Target, a WYL domain-containing protein from Brevibacillus (possibly a single domain of it): MQRDLQRFFVRNQLVEIIYMDQNGQISKRMIRLLAITGDTVKAYCFTRKAKRHFVIDRILAAVPATQDQSSAAM

Starting antibody Fv: VH: EVKLVESGGGLVQPGGSLKLSCAASGITLSKYFMSWVRQTPEKRLEWVAYIGLSGSDKYYPDTVKGRFTISRDNAKNSLYLQMSSLRSEDTAMYYCARIDPEGPSDSGSDVWGAGTTVTVSS VL: DIQMTQSPSSLSASLGGKVTITCKASQDVGNNLAWYQHKPGKGPRLLIQYVSDLAPDIPSRFTGSGSGRDYSFSISNLEPEDIAIYYCLQDDDLFTFGGGTQLEIK

Structure prediction before any mutation:
Amino acid sequence: MQRDLQRFFVRNQLVEIIYMDQNGQISKRMIRLLAITGDTVKAYCFTRKAKRHFVIDRILAAVPATQDQSSAAM
Amino acid sequence: EVKLVESGGGLVQPGGSLKLSCAASGITLSKYFMSWVRQTPEKRLEWVAYIGLSGSDKYYPDTVKGRFTISRDNAKNSLYLQMSSLRSEDTAMYYCARIDPEGPSDSGSDVWGAGTTVTVSS
Amino acid sequence: DIQMTQSPSSLSASLGGKVTITCKASQDVGNNLAWYQHKPGKGPRLLIQYVSDLAPDIPSRFTGSGSGRDYSFSISNLEPEDIAIYYCLQDDDLFTFGGGTQLEIK
């Protein structure tokens, strides 16, 4: 997971994640990675329209976003 | 029954040192970023330290950077604030807080202690 | 650093009334804006997150709104238990609280 997130970050790729919050709720999030620190990533979450920390161990899946979303990051 | 209990506050002279402790029960601290926040006599809230899950990532505002050190002992389920070179402006009620690791505004309730008083006076 | 200017510093209002508190950020903080209540002898309590989202178990008479740099918080149907200090918090870049608002009930 962390290796994939580092790759997405270096390439400025938008990322779609499956995330489990501290209450066990699972959600799909579109994010733009801003920083990767030891245990977490700081990212802009398009669902919340806010910067958030995501705990890396709670990221269940991460894939690059679709082409339309990737071009919007430019 | 989640509870955070601060201790180690007291009266100290300028230039002195104190170590604050925070003991947790009903919560596993190793799962969370932890913070120290203080309330001044003027009733201002100020963030003073923030620590990551493993204890390697530590963050401070410029007002305390170089003087305060946050640390954690996950085996003892405890958080610490080592304060040195204390000044009169450090006089405050100090709170230990579990702020949601996704940010203090994210998806859950914060957990805060009742605080411990630090008074820096000559 | 992001500055948060909170107004007013104190309020006095009647039971059953409505009050509004504002915070202005020195830069756009988006939805990284929360509201806290603080009573003597207790730690702060989260009321609202993401500008307008009620925290768990918070009654709907607490409301929040705003965007960009300008945010508002209101309490309607004031109760005696609402006597407290209220703070906004930005967490877009580190953490900054507003200066606080003391609410009194006449």

The site is largely β-strand, with a basic stretch from R48 to R52, the neighbouring H53 and V55, and a turn around D39. Heavy- and light-chain residues carry the prefixes H: and L:, target residues have none, and numbering is sequential along each chain. Initially, CDR-H2 faces D39, CDR-H3 reaches Y19, R52 and H53, and the light chain lies along the basic stretch. All structures and effects on binding are computed from predictions, not measured.

The first candidate, H:Y50F/H:D57G/H:D106E, sharply decreases predicted affinity. H:Y50 grazes H53, H:D57 sits near the like-charged D39, and H:D106 forms a salt bridge with R52. The variant cannot be placed reliably, so it is unclear whether the missing hydroxyl, the flexible glycine or the longer acid is responsible.

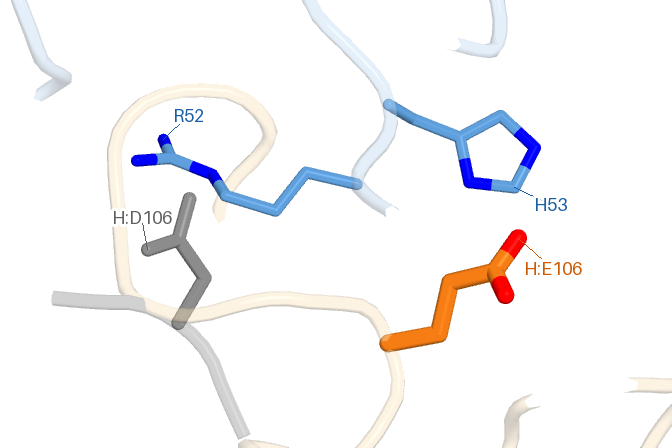
H:D106E near R52 and H53, with the variant overlaid on the earlier pose, the old side chain gray, the new one orange and target residues blue. The close-ups each come from a single predicted structure, whose polar contacts are dashed; some don't hold up in repeat predictions, and the text doesn't count them.

H:F33L/H:S54R is expected to hurt badly and yields no dependable binding mode. In the starting design, H:F33 rests against T40 and the H:S54 backbone hydrogen-bonds to D39. Arginine could complement D39 in charge but may be too bulky here, while leucine gives up a flat aromatic surface.

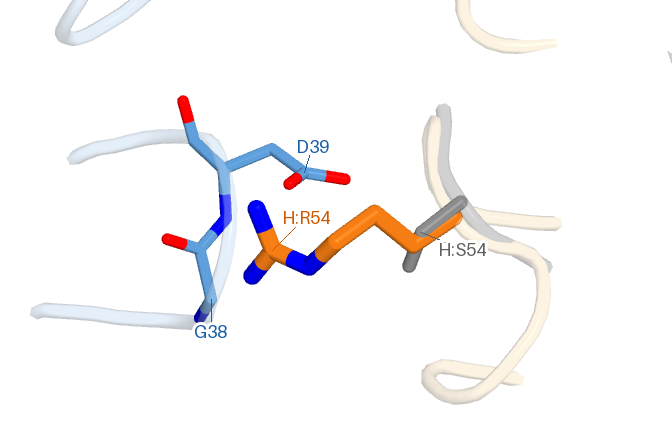
H:S54R beside G38 and D39, with the variant overlaid on the earlier pose.

With H:Y59M/H:D106N, predicted affinity is essentially unchanged, and the starting design remains the current lead. A slight contact with T37 and the salt bridge to R52 disappear, and neither new residue engages the target consistently. Meanwhile, H:D57 gains a hydrogen bond to the G38 backbone and H:E102 meets D21. The salt bridge thus appears dispensable, or at least easily offset.

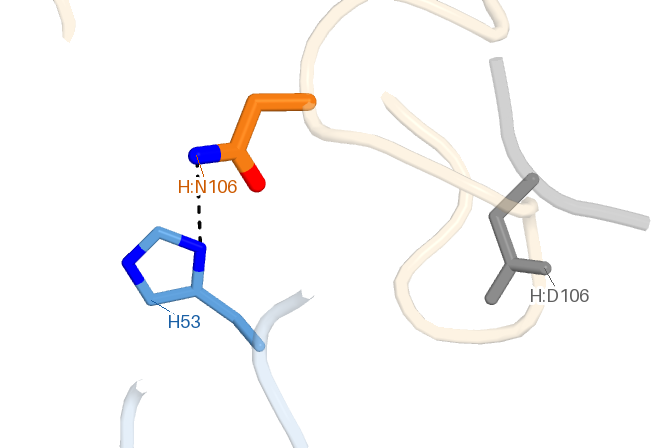
H:D106N near H53, with the old binder overlaid on the new pose.

H:D100N/H:E102D is likewise predicted to be neutral and is not kept. Position H:100 goes from no stable contact to brushing Q22. The shorter acid at H:102 gives up packing against Y19 and H53 and hydrogen-bonds to R52 through its backbone, apparently an even trade.

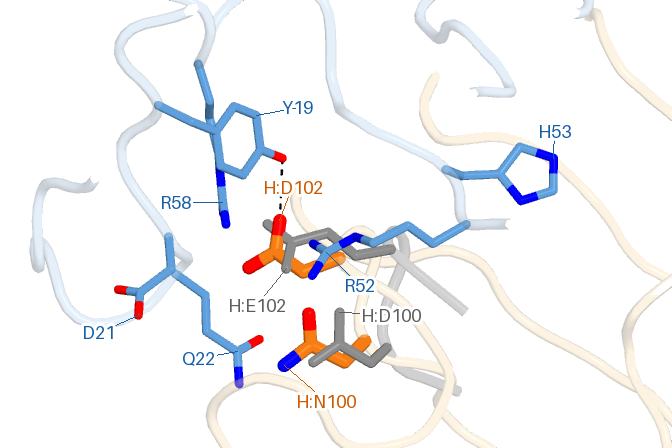
H:E102D and H:D100N among Y19, D21, Q22, R52, H53 and R58.

For H:S54K/L:D93S, predicted affinity falls steeply and the docking becomes uncertain. L:D93 has no persistent contact in the current lead, whereas H:S54 bonds to D39 through its backbone. Both long cations tried at H:54 accompany large losses, which suggests a poor fit, although neither is tested alone.

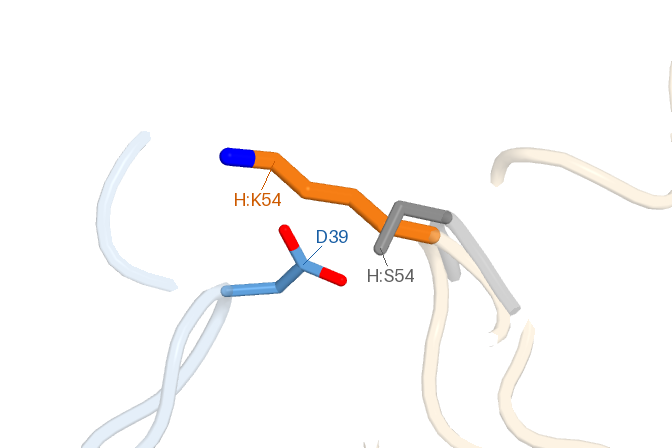
H:S54K beside D39, with the variant overlaid on the earlier pose.

H:D57T/H:E102D increases predicted affinity and becomes the current lead. Threonine removes a negative charge next to D39, nestles against T37 and T40, and hydrogen-bonds to D39, T40 and the backbone of the turn. H:D102 now bonds to Y19 and the Q22 backbone and forms a salt bridge with R58, while H:S56 and L:N31 add bonds to the target backbone. Because H:E102D brought no gain alongside H:D100N, the threonine may be what enables this arrangement, but it is not isolated.

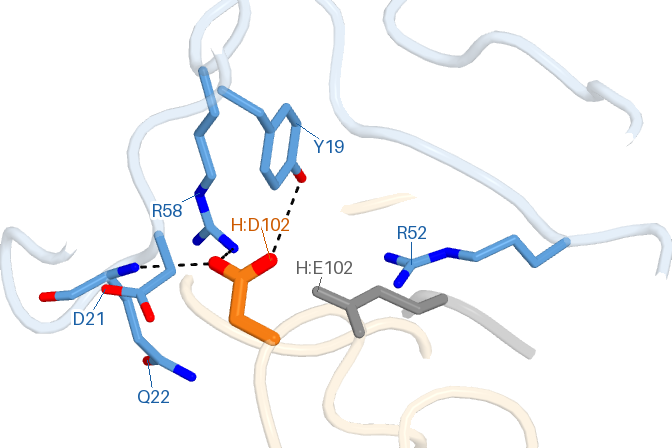
H:E102D with Y19, D21, Q22, R52 and R58, the old binder overlaid on the new pose.

H:T57D/H:P101L/L:N32S causes a large drop in predicted affinity. The restored aspartate still touches T37 but loses the threonine's hydrogen bonds, consistent with an acid being unwelcome near D39. H:L101 only skims R52, where proline made a backbone bond and also contacted V55. L:S32 loses the asparagine's bond to the K51 backbone and its close fit against A50 and K51. With three regions weakened, no single cause stands out.

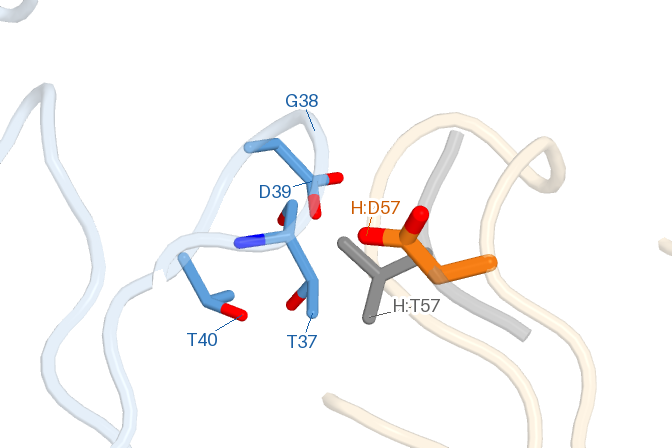
H:T57D beside T37, G38, D39 and T40.

H:G52S/H:P104G is expected to help, and both replacements are carried forward. Their own contacts are faint: H:52 stays at the edge of D39, and H:104, formerly just reaching R48, now also brushes Y19, D21, R29 and F54. Nearby, H:P101 exchanges its R52 and V55 contacts for packing and a main-chain hydrogen bond with H53. Glycine may free CDR-H3 to settle along this strand, though the serine could also contribute.

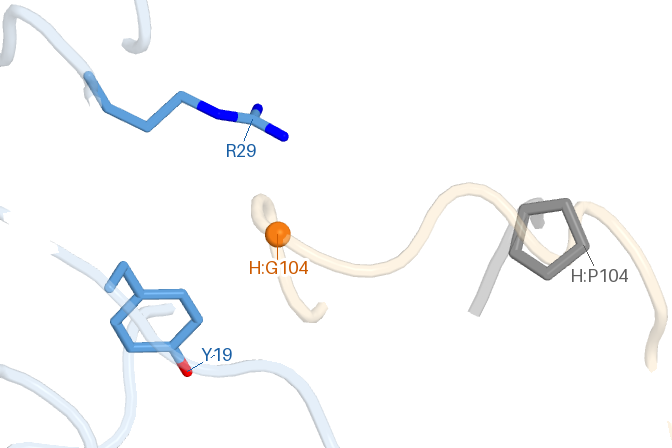
H:P104G near Y19 and R29, with the old binder overlaid on the new pose.

Predicted affinity decreases greatly with H:G104L/L:N32S. The leucine presses against D21, a poor partner for a hydrocarbon side chain, and the serine again fails to bond to the K51 backbone. The main-chain bond between H:P101 and H53 is lost, as is a salt bridge between L:D91 and R52. Bulk at H:104 may displace the loop, but L:N32S, now present in two unfavorable candidates, is also suspect.

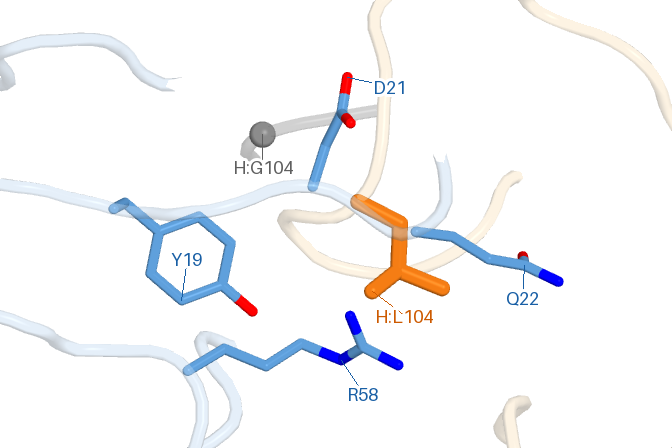
H:G104L among Y19, D21, Q22 and R58, with the old binder overlaid on the new pose.

L:N32D/L:D93Q is expected to weaken binding severely, and no trustworthy complex emerges. L:N32 lies against A50 and K51 and bonds to the K51 backbone, while L:D93 only approaches K42. Aspartate has the shape of asparagine but cannot donate a side-chain hydrogen bond, which may matter even on a basic surface. Glutamine also removes a charge near K42.

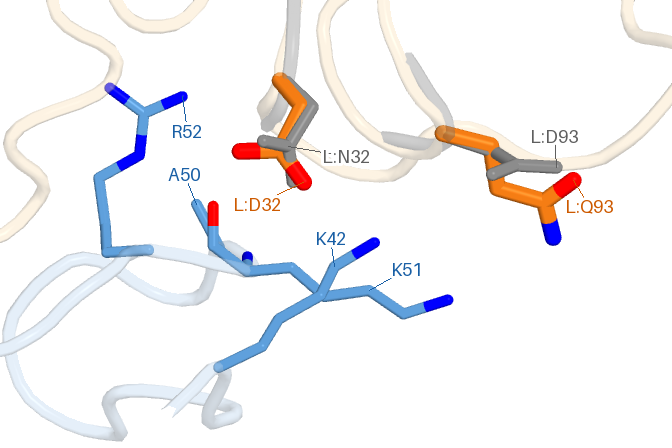
L:N32D and L:D93Q near K42, A50, K51 and R52, with the variant overlaid on the earlier pose.

H:Y50L/H:D102F also lowers predicted affinity by a wide margin, leaving the binding mode unresolved. Phenylalanine can reproduce neither the hydrogen bond from H:D102 to Y19 nor its salt bridge with R58. Leucine removes the ring at the edge of H53, so either replacement could contribute.

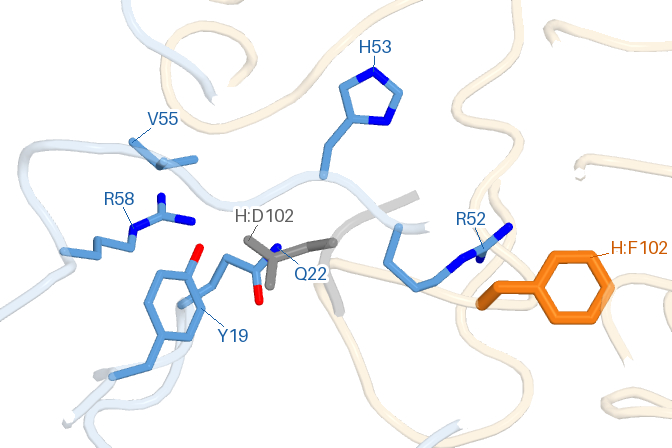
H:D102F among Y19, Q22, R52, H53, V55 and R58, with the variant overlaid on the earlier pose.

With H:T57H/H:G103I, the expected effect is strongly unfavorable, and the Fv has no well-defined placement. In the current lead, H:T57 only lightly contacts T37 and G38, but the H:G103 backbone bonds to R29, R48 and the H53 main chain. A branched side chain plausibly obstructs such a close approach, and histidine may crowd the turn.

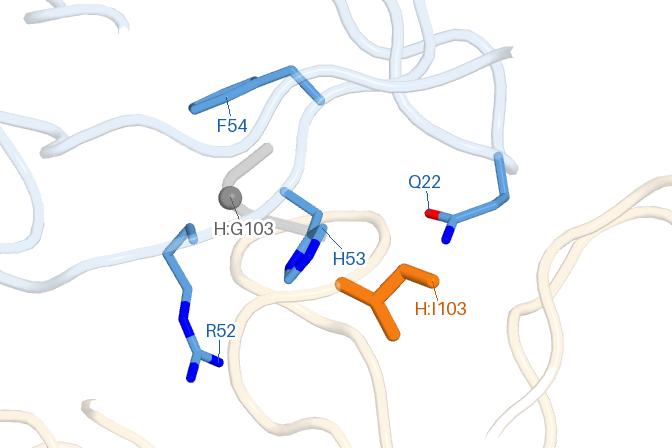
H:G103I near Q22, R52, H53 and F54, with the variant overlaid on the earlier pose.

H:L53P/H:P101L raises predicted affinity and becomes the current lead. H:P53 keeps the contact with V55, and H:L101 keeps both the packing and the main-chain bond with H53. H:D100 gains a backbone bond to R52, H:G103 loses its bond to R48, and H:D106 no longer sits near the like-charged D21. The gain may come from loop geometry, since the direct contacts do not explain it. The earlier loss involving H:P101L therefore probably reflects its companions or the different background.

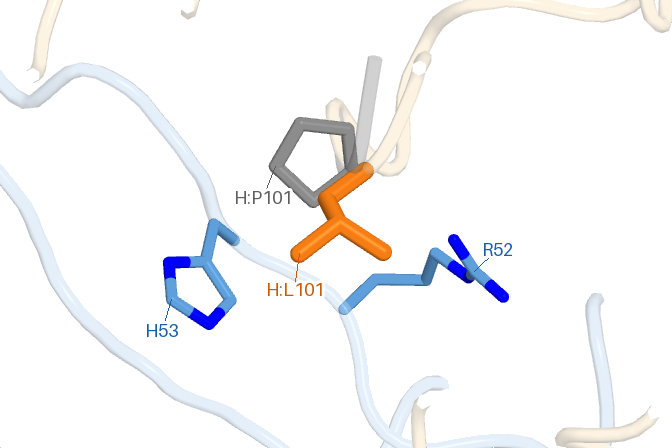
H:P101L beside R52 and H53.

H:Y59F/L:Y50R/L:L94W increases predicted affinity further, and all three replacements are retained. H:F59 trades a hydrogen bond to T37 for packing against T37 and H53. L:W94 also reaches H53, where leucine had no lasting contact. In contrast, L:R50 abandons the tyrosine's contacts with R48, A50 and R52, as might be expected of a cation facing a basic stretch. The added aromatic surface around H53 may outweigh this loss, aided by renewed H:T57 contacts with D39 and T40.

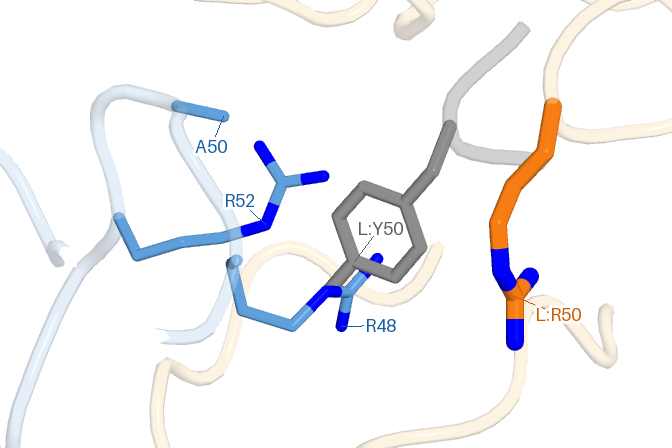
L:Y50R near R48, A50 and R52.

H:P53D/H:S56D/H:G103P is expected to hurt substantially and gives no credible docked structure. H:P53 covers V55, H:S56 hydrogen-bonds to D39, and H:G103 pairs with the H53 backbone. The aspartates would bring negative charge toward both a nonpolar side chain and an acid, while proline lacks the backbone NH used in strand-like pairing. Any of these could account for the loss.

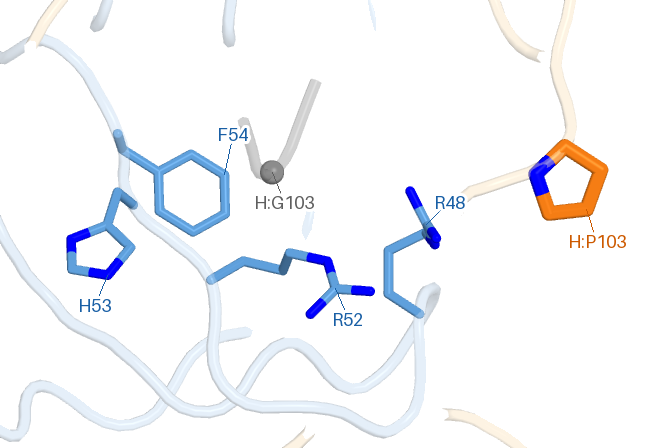
H:G103P near R48, R52, H53 and F54, with the variant overlaid on the earlier pose.

The best design carries H:G52S/H:L53P/H:D57T/H:Y59F/H:P101L/H:E102D/H:P104G/L:Y50R/L:L94W. Its predicted affinity is far higher than that of the starting Fv, and its interface is modelled with confidence.

Its sequence is: VH: EVKLVESGGGLVQPGGSLKLSCAASGITLSKYFMSWVRQTPEKRLEWVAYISPSGSTKFYPDTVKGRFTISRDNAKNSLYLQMSSLRSEDTAMYYCARIDLDGGSDSGSDVWGAGTTVTVSS VL: DIQMTQSPSSLSASLGGKVTITCKASQDVGNNLAWYQHKPGKGPRLLIQRVSDLAPDIPSRFTGSGSGRDYSFSISNLEPEDIAIYYCLQDDDWFTFGGGTQLEIK

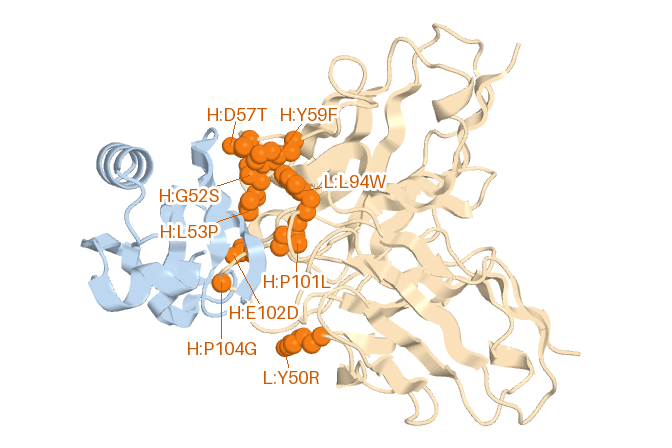
The whole final complex, with the target pale blue, the binder pale orange and side chains that differ from the start shown as orange spheres.

For this target, the predictions favor small, neutral hydrogen-bonding residues around D39, supplied by H:S52, H:S54, H:S56 and H:T57. H53 suits an aromatic and aliphatic surround, formed by H:F33, H:Y50, H:F59, H:L101 and L:W94, with H:F33 and H:P53 also covering V55. CDR-H3 is favored with glycines at H:103 and H:104, which appear to let H:101 and H:103 pair with the H53 backbone, and with a short acid at H:102 for Y19 and R58.

The other basic residues are matched by acids: H:D106 with R29, L:D91 with R52, and L:D93 with K42 and K51. L:N32 adds a neutral amide that bonds to the backbone of the basic stretch.

The predictions disfavor acids or long cations in CDR-H2 near D39, larger residues at H:103 or H:104, a hydrophobic residue at H:102, and serine or aspartate at L:32. Because every replacement is tested in combination, these preferences remain inferences about individual positions.